Shaping a minibinder against an ester cyclase

A tryptophan sits on a strand of this ester cyclase, offering a binder both a broad aromatic face and a hydrogen bond donor. Around it, a phenylalanine and several methionines form a greasy stretch of sheet with charged edges. The protein comes from Ignavibacteria bacterium RBG_16_34_14, and the chain used here may be just one domain of it.

Target sequence: MILAGCSQQTEKDSQISNEAYKKTMSRLVEDVWNNQNLDILPEVFTENAEMHLGGLDYNLKGISDIRQKYIHPTLIAFPDIRHGYDKLLIDGDMIAMMFYGEGTHKGEYDGIPAINKVLHYRGMAFFRMEGNRIAEVWTHSNWTTKFAELTK

The starting binder had 92 residues: MRRRRFDDDDDFSDEEWDRREKILRKLLRPARNKKRIAKKYGISVDFFFELLMSLLDDEDIDKLKKAAKARGYKPELIEKILEYAFNYVYNN

Predicted complex (target, then binder):
């Protein structure tokens, strides 16, 4: 049954958008982090995406900075890293992710040489979407605390 | 289950994950409106997200007030912003 179109089309567009959002989150976690496929970053992030990691003064802008200053160094230091997420919550263009993961500290990270111990972490993030791509990220996790405990 | 942000918190129990999910559901609408709310209270968007995420860890309000003061914000704003964020549940 086709009504005036507005309510049915809006409901369909919302469902399609949620499926696209879930796909982008899955590609970030499984393809980028777990399979180390950095070639798809332009399909996951907007060109000028902003990433706010661990505080107000840590802001990365653009795919090149996100790749070179955050993702790639992390993958080199923790080459067996495995990310997962428990829940995705979606409201409009915002996604909240409850994530977890682990990796072995096998390369230099944040100035600290490898100590070959397993880092376990958990956290949460907010993502602002533009289309099917991530435009902004804010993260909150115990990574820094756990890494400090691991390396002391 | 215990509330810790940092030092001795190894893993979250199923109950702790459920608690975080319930809080996070309430925070999505304020997060969607981040620019308007940050402007309304005269704070940065980054500080607004710091406040939202502190609710997930059940942070000590006195620590948040100290953080606000260090940034030049009025500590009294913290309770107003947090109450505003939590009240979104009644409008959904």
């Amino acid at each position: 049954m086709i009504l005036a179109g507005c309510s049915q089309q809006t409901e369909k567009d919302s469902q399609i958008s949620n499926e696209a959002y879930k796909k982008t989150m899955s590609r970030l976690v499984e393809d980028v982090w777990n399979n180390q496929n950095l070639d798809i970053l332009p399909e996951v992030f907007t060109e000028n995406a902003e990433m706010h990691l661990g505080g107000l003064d840590y802001n990365l802008k653009g795919i090149s900075d996100i790749r070179q200053k955050y993702i790639h160094p992390t993958l080199i230091a923790f080459p067996d890293i495995r990310h997962g997420y428990d829940k995705l919550l979606i409201d409009g263009d915002m996604i909240a992710m409850m994530f977890y993961g682990e990796g072995t500290h096998k390369g230099e990270y944040d100035g600290i040489p490898a100590i070959n111990k397993v880092l376990h972490y958990r956290g949460m993030a907010f993502f602002r979407m533009e289309g099917n791509r991530i435009a902004e990220v804010w993260t909150h996790s115990n990574w820094t605390t756990k890494f400090a405990e691991l390396t002391k | 289950m215990r509330r810790r942000r940092f030092d001795d918190d190894d893993d979250f129990s199923d109950e702790e994950w459920d608690r975080r999910e319930k809080i996070l559901r309430k925070l999505l609408r304020p997060a969607r409106n981040k620019k308007r709310i940050a402007k309304k209270y005269g704070i940065s968007v980054d500080f607004f997200f710091e406040l939202l995420m502190s609710l997930l860890d059940d942070e000590d309000i006195d620590k948040l007030k100290k953080a606000a003061k260090a940034r030049g914000y009025k500590p009294e704003l913290i309770e107003k912003i947090l109450e505003y964020a939590f009240n979104y549940v009644y409008n959904n």

The binder's first helix lay across the target's Leu89, Ala96, Met98 and Phe126, while its second reached that tryptophan, Trp138, and nearby His140. A script made substitutions one at a time, each in the running best. All structures and binding outcomes here were computed, and none was tested by experiment.

The first design, Glu21→Arg, was predicted to impair binding severely. The binder's Glu21 had rested against the target's Lys87 and Leu89, and with arginine there the complex could not be modelled reliably. Putting a positive charge beside a lysine was a plausible cause.

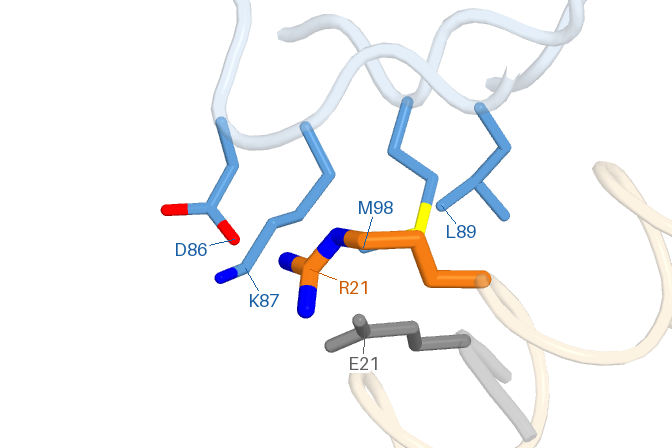
Glu21→Arg overlaid on the earlier pose near the target's Lys87 and Leu89, with the old side chain gray, the new one orange and target residues blue. Here and below, any dashes link polar atoms that lie close in one sampled model; the description keeps to bonds found in a majority of the models.

With Arg32→Lys, predicted affinity decreased. The binder's arginine had touched the target's Asp91 and Met94, forming a salt bridge with the aspartate. Lysine kept only the Met94 contact. Since the charge was unchanged, arginine's reach and broad guanidinium group probably mattered.

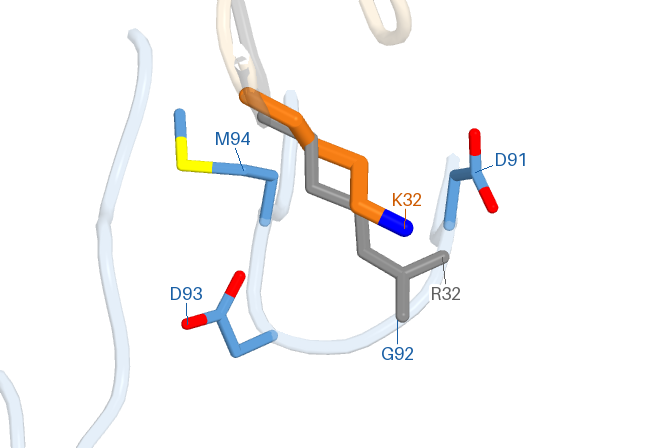
Arg32→Lys beside the target's Asp91 and Met94.

Leu28→Gln was strongly disfavored by the calculation. This leucine of the first helix had nestled among the target's Leu89, Asp91, Met94, Ala96 and Phe126. The variant had no dependable placement, perhaps because a polar amide gives up water for little return in such oily surroundings.

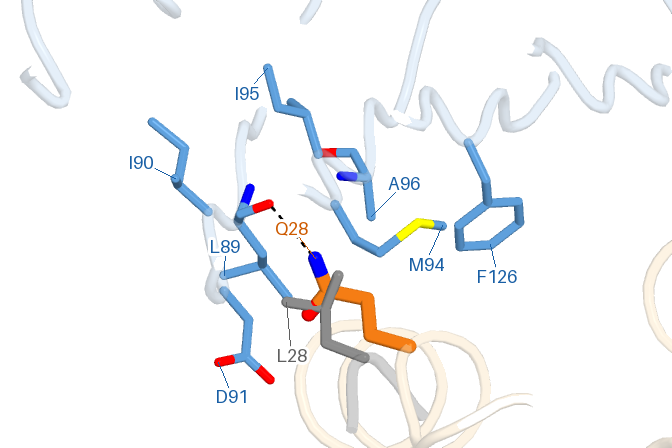
Leu28→Gln among the target's Leu89, Met94, Ala96 and Phe126.

Leu28→Lys sharply decreased predicted affinity, and the binding mode again became uncertain. The target's Asp91 might have seemed a partner for lysine, but both results suggested that this mostly hydrophobic spot needed a nonpolar side chain.

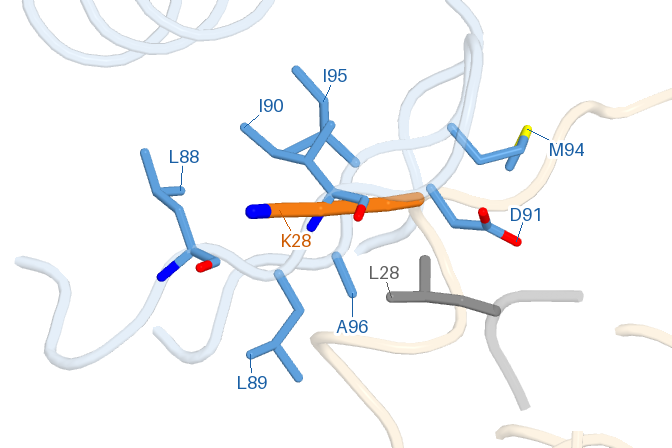
Leu28→Lys overlaid on the earlier pose near the target's Leu89, Asp91 and Met94.

Arg20→Phe was predicted to impair binding. The ring kept the arginine's contact with the target's Met124 and added Met98, but the binder shifted. Its Phe6 found new partners, while its Asp10, Phe12 and Glu21 parted from the target's Lys146, Arg122 and Lys87, respectively. The local gain apparently did not cover those losses.

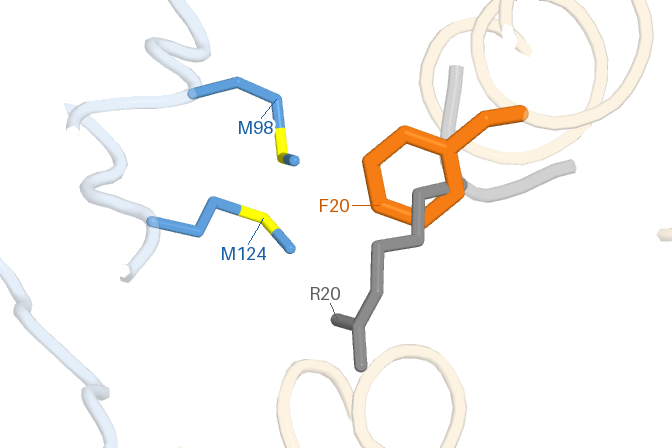
Arg20→Phe next to the target's Met98 and Met124.

The calculation heavily disfavored Phe49→Arg. From the second helix, the phenylalanine had leaned on the target's Phe126 and Trp138. No credible complex emerged with arginine, which likely broke up this aromatic cluster and brought in a charge that was costly to bury.

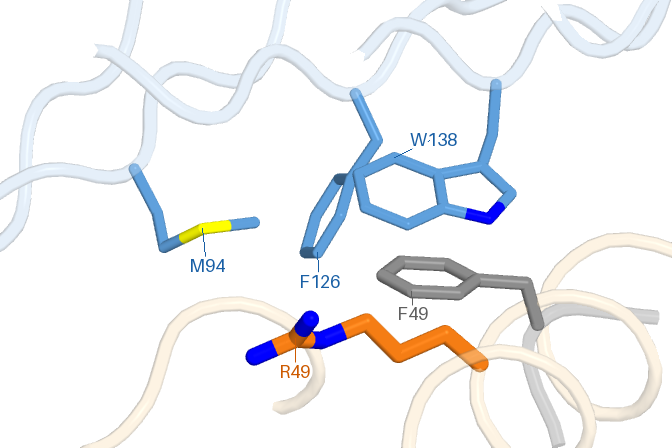
Phe49→Arg by the target's Met94, Phe126 and Trp138.

Arg29→Leu brought a large drop in predicted affinity. The binder's Arg29 had formed a salt bridge with the target's Asp91, which leucine merely grazed. The binder's Asp10 also lost its pairing with the target's Lys146. An exposed carboxylate has little to offer a hydrocarbon side chain, which may account for much of the drop.

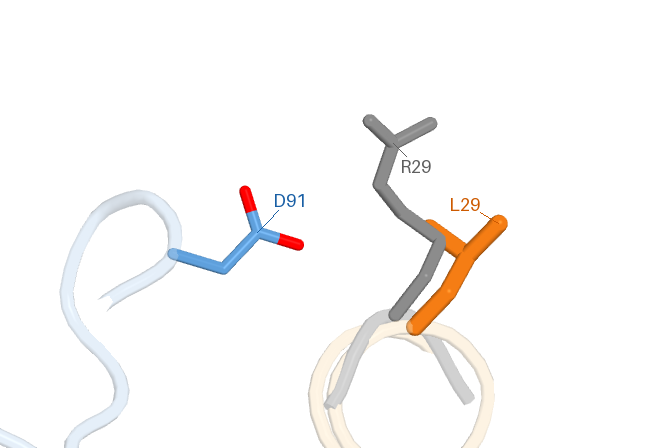
Arg29→Leu facing the target's Asp91.

Asp46→Asn was predicted to improve binding, and this design became the running best. Like the aspartate, asparagine hydrogen bonded to the target's His52 and Trp138, but it also settled against His52, and the binder's Phe49 gained contact with the target's Met94. A neutral amide may be cheaper to tuck into an interface than a carboxylate.

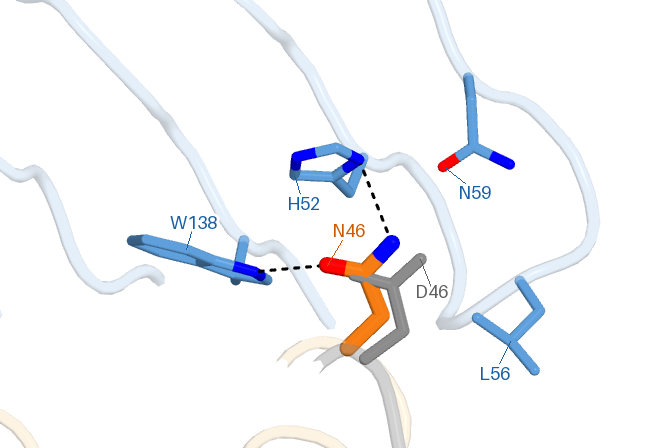
Asp46→Asn near the target's His52 and Trp138.

Arg29→Glu, made with Asn46 in place, decreased predicted affinity. The salt bridge to the target's Asp91 vanished, and glutamate found no lasting partner, as might be expected when one acid faces another. Both replacements at this position pointed to the value of that ion pair, though the contacts did not explain why leucine had cost more.

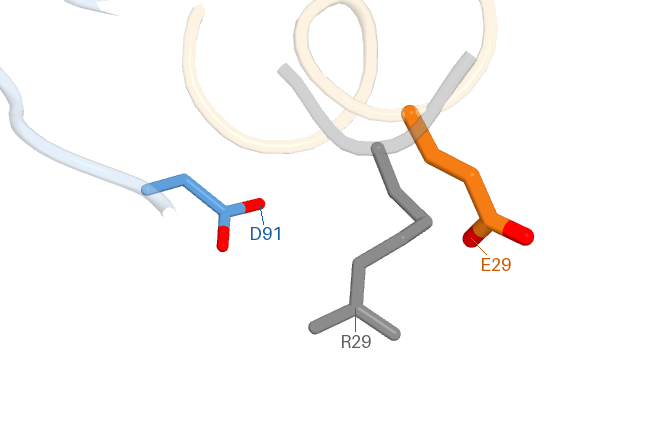
Arg29→Glu facing the target's Asp91.

Arg32→Gln was disfavored by the calculation. Glutamine stayed against the target's Met94 and hydrogen bonded to the backbone of Asp91, but gave up arginine's salt bridge and its contact with Gly92. As with lysine, losing the bridge seemed the likeliest reason.

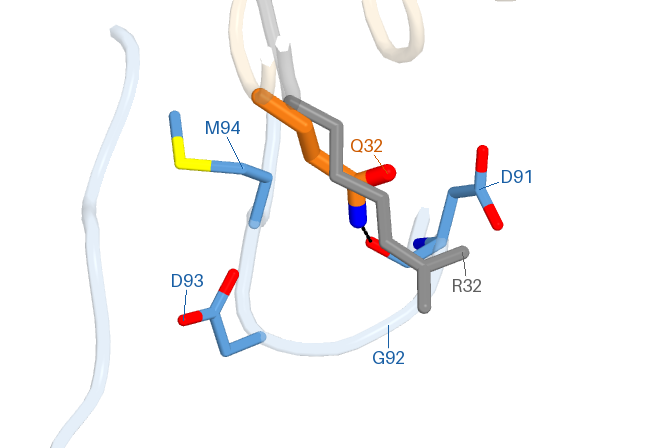
Arg32→Gln beside the target's Asp91, Gly92 and Met94.

Lys34→Ile left predicted affinity essentially unchanged, and it was not carried forward. Isoleucine preserved the contact with the target's Trp138 and removed a positive charge from near the target's Arg128. The binder also shifted, gaining some contacts and shedding others, which may have offset any relief from repulsion.

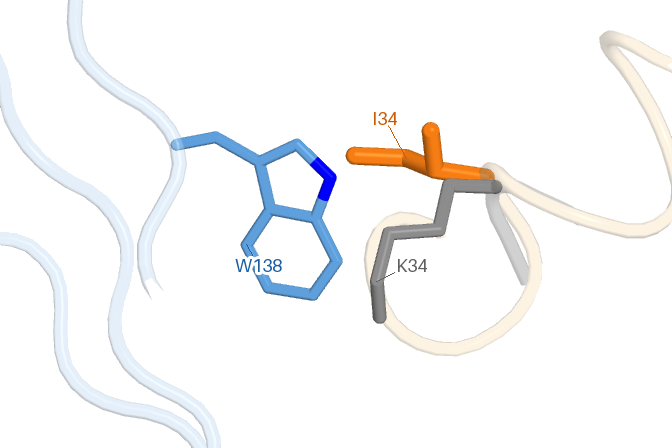
Lys34→Ile at the target's Trp138, with the old binder overlaid on the new pose.

Val45→Trp was predicted to impair binding greatly. Both side chains touched the target's Trp138, but with the larger one the binder moved, and its Leu28 and Ala31 lost the target's Ile90 and Phe126, respectively. New contacts formed elsewhere, yet the indole was probably too bulky for the space that valine had filled.

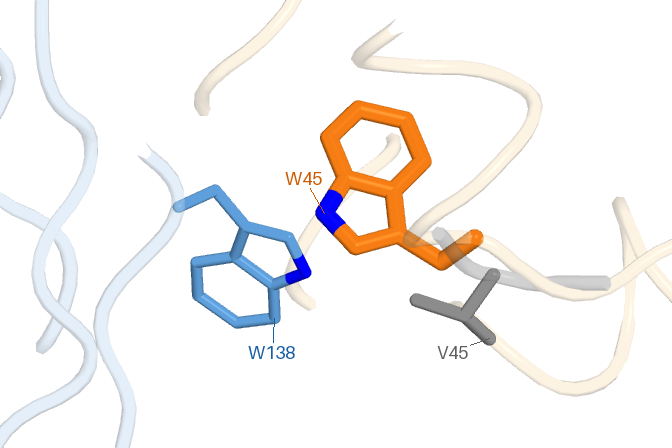
Valine 45 of the binder replaced by tryptophan (Val45→Trp) against the target's Trp138.

Predicted affinity fell with Met53→Ala. The binder's flexible methionine had spread over the target's Met124, Ala125, Phe126, Trp138, Thr139 and His140. Alanine reached only Met124, Phe126 and His140, and the pose changed. A lone methyl group presumably left this part of the interface underfilled.

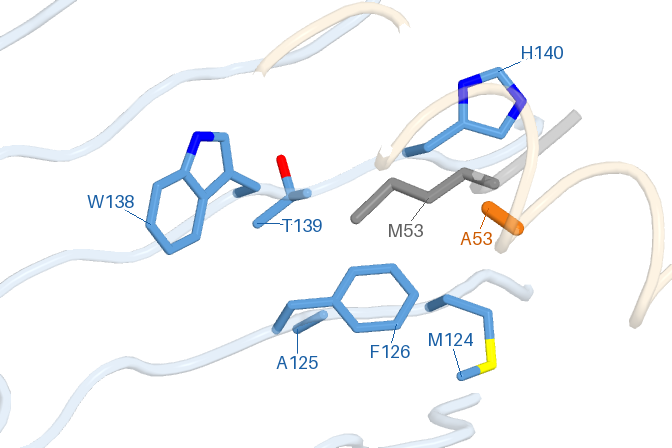
Met53→Ala over the target's Met124, Phe126, Trp138 and His140.

Asp60→Phe increased predicted affinity and joined Asn46 in the running best. The aspartate, on the binder's third helix, had made no consistent contact with the target. Phenylalanine lay against the target's Met124, His140 and Ser141. Covering more of the sheet seemed to outweigh a lost contact between the binder's Leu28 and the target's Phe126.

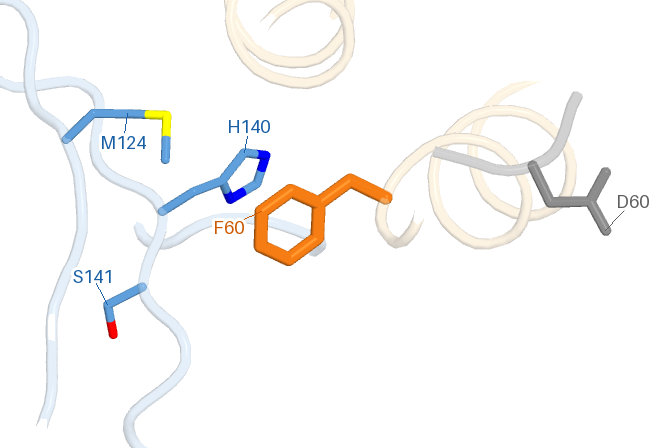
Asp60→Phe by the target's Met124, His140 and Ser141, with the old binder overlaid on the new pose.

Arg71→Gln was favored by the calculation and was kept along with Asn46 and Phe60. This third-helix position traded a salt bridge with the target's Asp57 for contact with the target's Leu56, while the binder's Leu28 picked up the target's Ile95. Exposed salt bridges can be worth little in water, but the contacts alone did not make clear why this trade paid off.

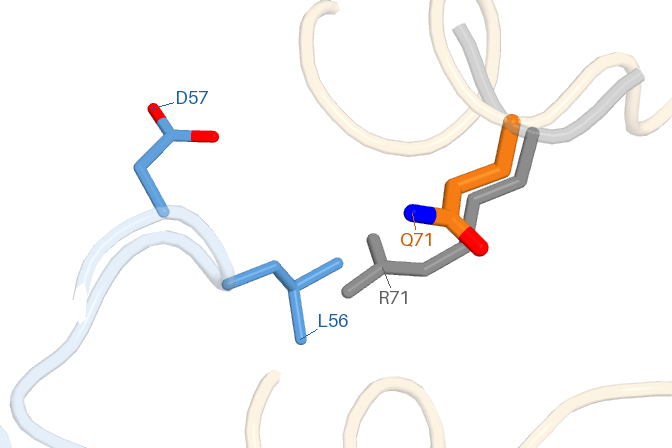
Arg71→Gln near the target's Leu56 and Asp57.

With Leu27→Ala, predicted affinity decreased steeply. The leucine had only brushed the target's Phe126, and alanine actually made firmer contact with it, so the interface offered no explanation. The leucine may have been supporting the binder's own fold.

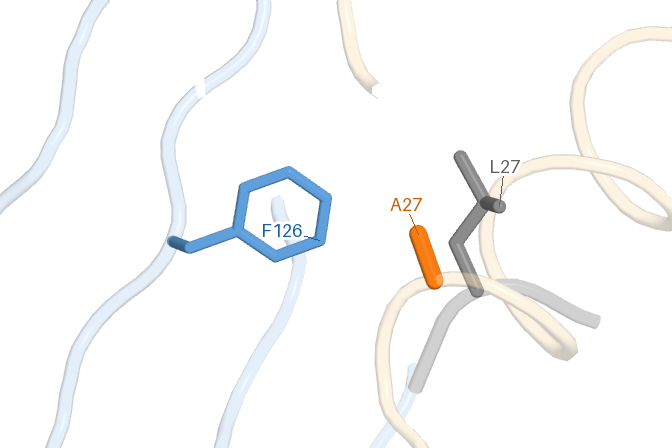
Leu27→Ala next to the target's Phe126.

Leu24→Arg was predicted to be very damaging to binding. The binder's leucine had sat on the target's Leu89, Ala96, Met98 and Phe126, and the variant could not be placed with any certainty. A long, charged side chain was presumably a poor match for that nonpolar floor.

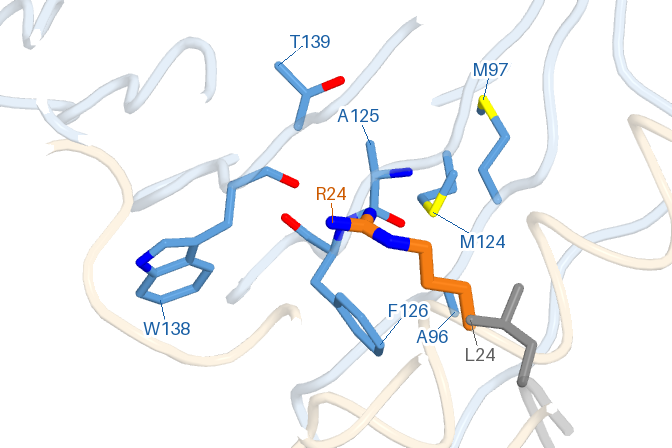
Leu24→Arg overlaid on the earlier pose near the target's Ala96, Met124 and Phe126.

Asn46→Asp, restoring the original residue, was disfavored by the calculation. Aspartate retained the hydrogen bonds to the target's His52 and Trp138 and even touched the target's Leu56. However, the binder's Glu50 and Met53 lost contact with the target's His140 and Trp138, respectively. The amide thus came out ahead in both backgrounds, possibly because it avoided burying a charge.

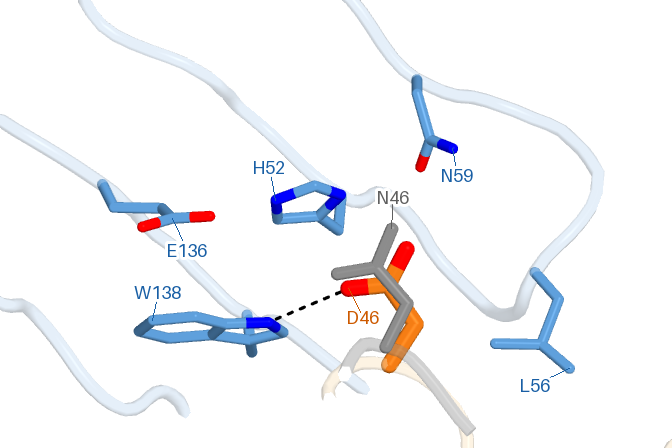
Asn46→Asp near the target's His52, Leu56 and Trp138.

The best design overall combined Asp46→Asn, Asp60→Phe and Arg71→Gln. Its interface was modelled with confidence, and it was predicted to bind far better than the starting design.

Final sequence: MRRRRFDDDDDFSDEEWDRREKILRKLLRPARNKKRIAKKYGISVNFFFELLMSLLDDEFIDKLKKAAKAQGYKPELIEKILEYAFNYVYNN

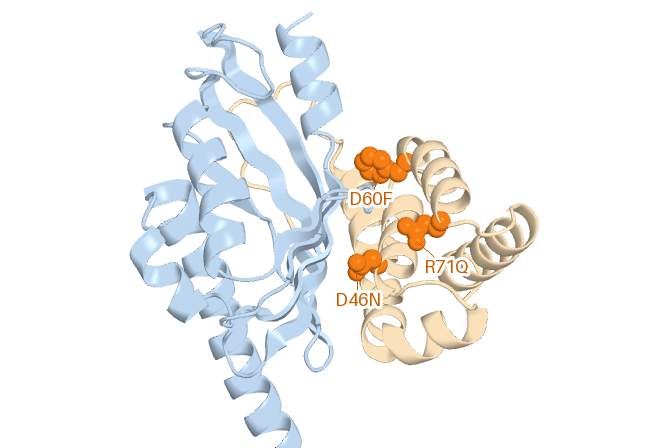
The final complex, with the target pale blue, the binder pale orange and the side chains that differ from the start shown as orange spheres.

Against this target, the predictions favor a hydrophobic center that fits closely. The binder's Leu24 and Leu28 cover the patch around the target's Leu89, Ala96 and Phe126, while its Phe49 and Met53 span the target's Phe126 and Trp138. Binder position 45 suits a compact residue such as valine, and phenylalanine at 60 extends the interface over the target's Met124 and His140.

At the edges, the predictions favor arginines at binder positions 29 and 32 for the target's Asp91, glutamate at 21 for its Lys87, and neutral amides at 46, by its His52 and Trp138, and at 71, by its Leu56. They argue against polar or charged side chains at 24, 28 and 49, charge reversals at 21 and 29, aromatic rings at 20 and 45, and trimming Met53 or Leu27 to alanine, however little Leu27 appears to touch the target.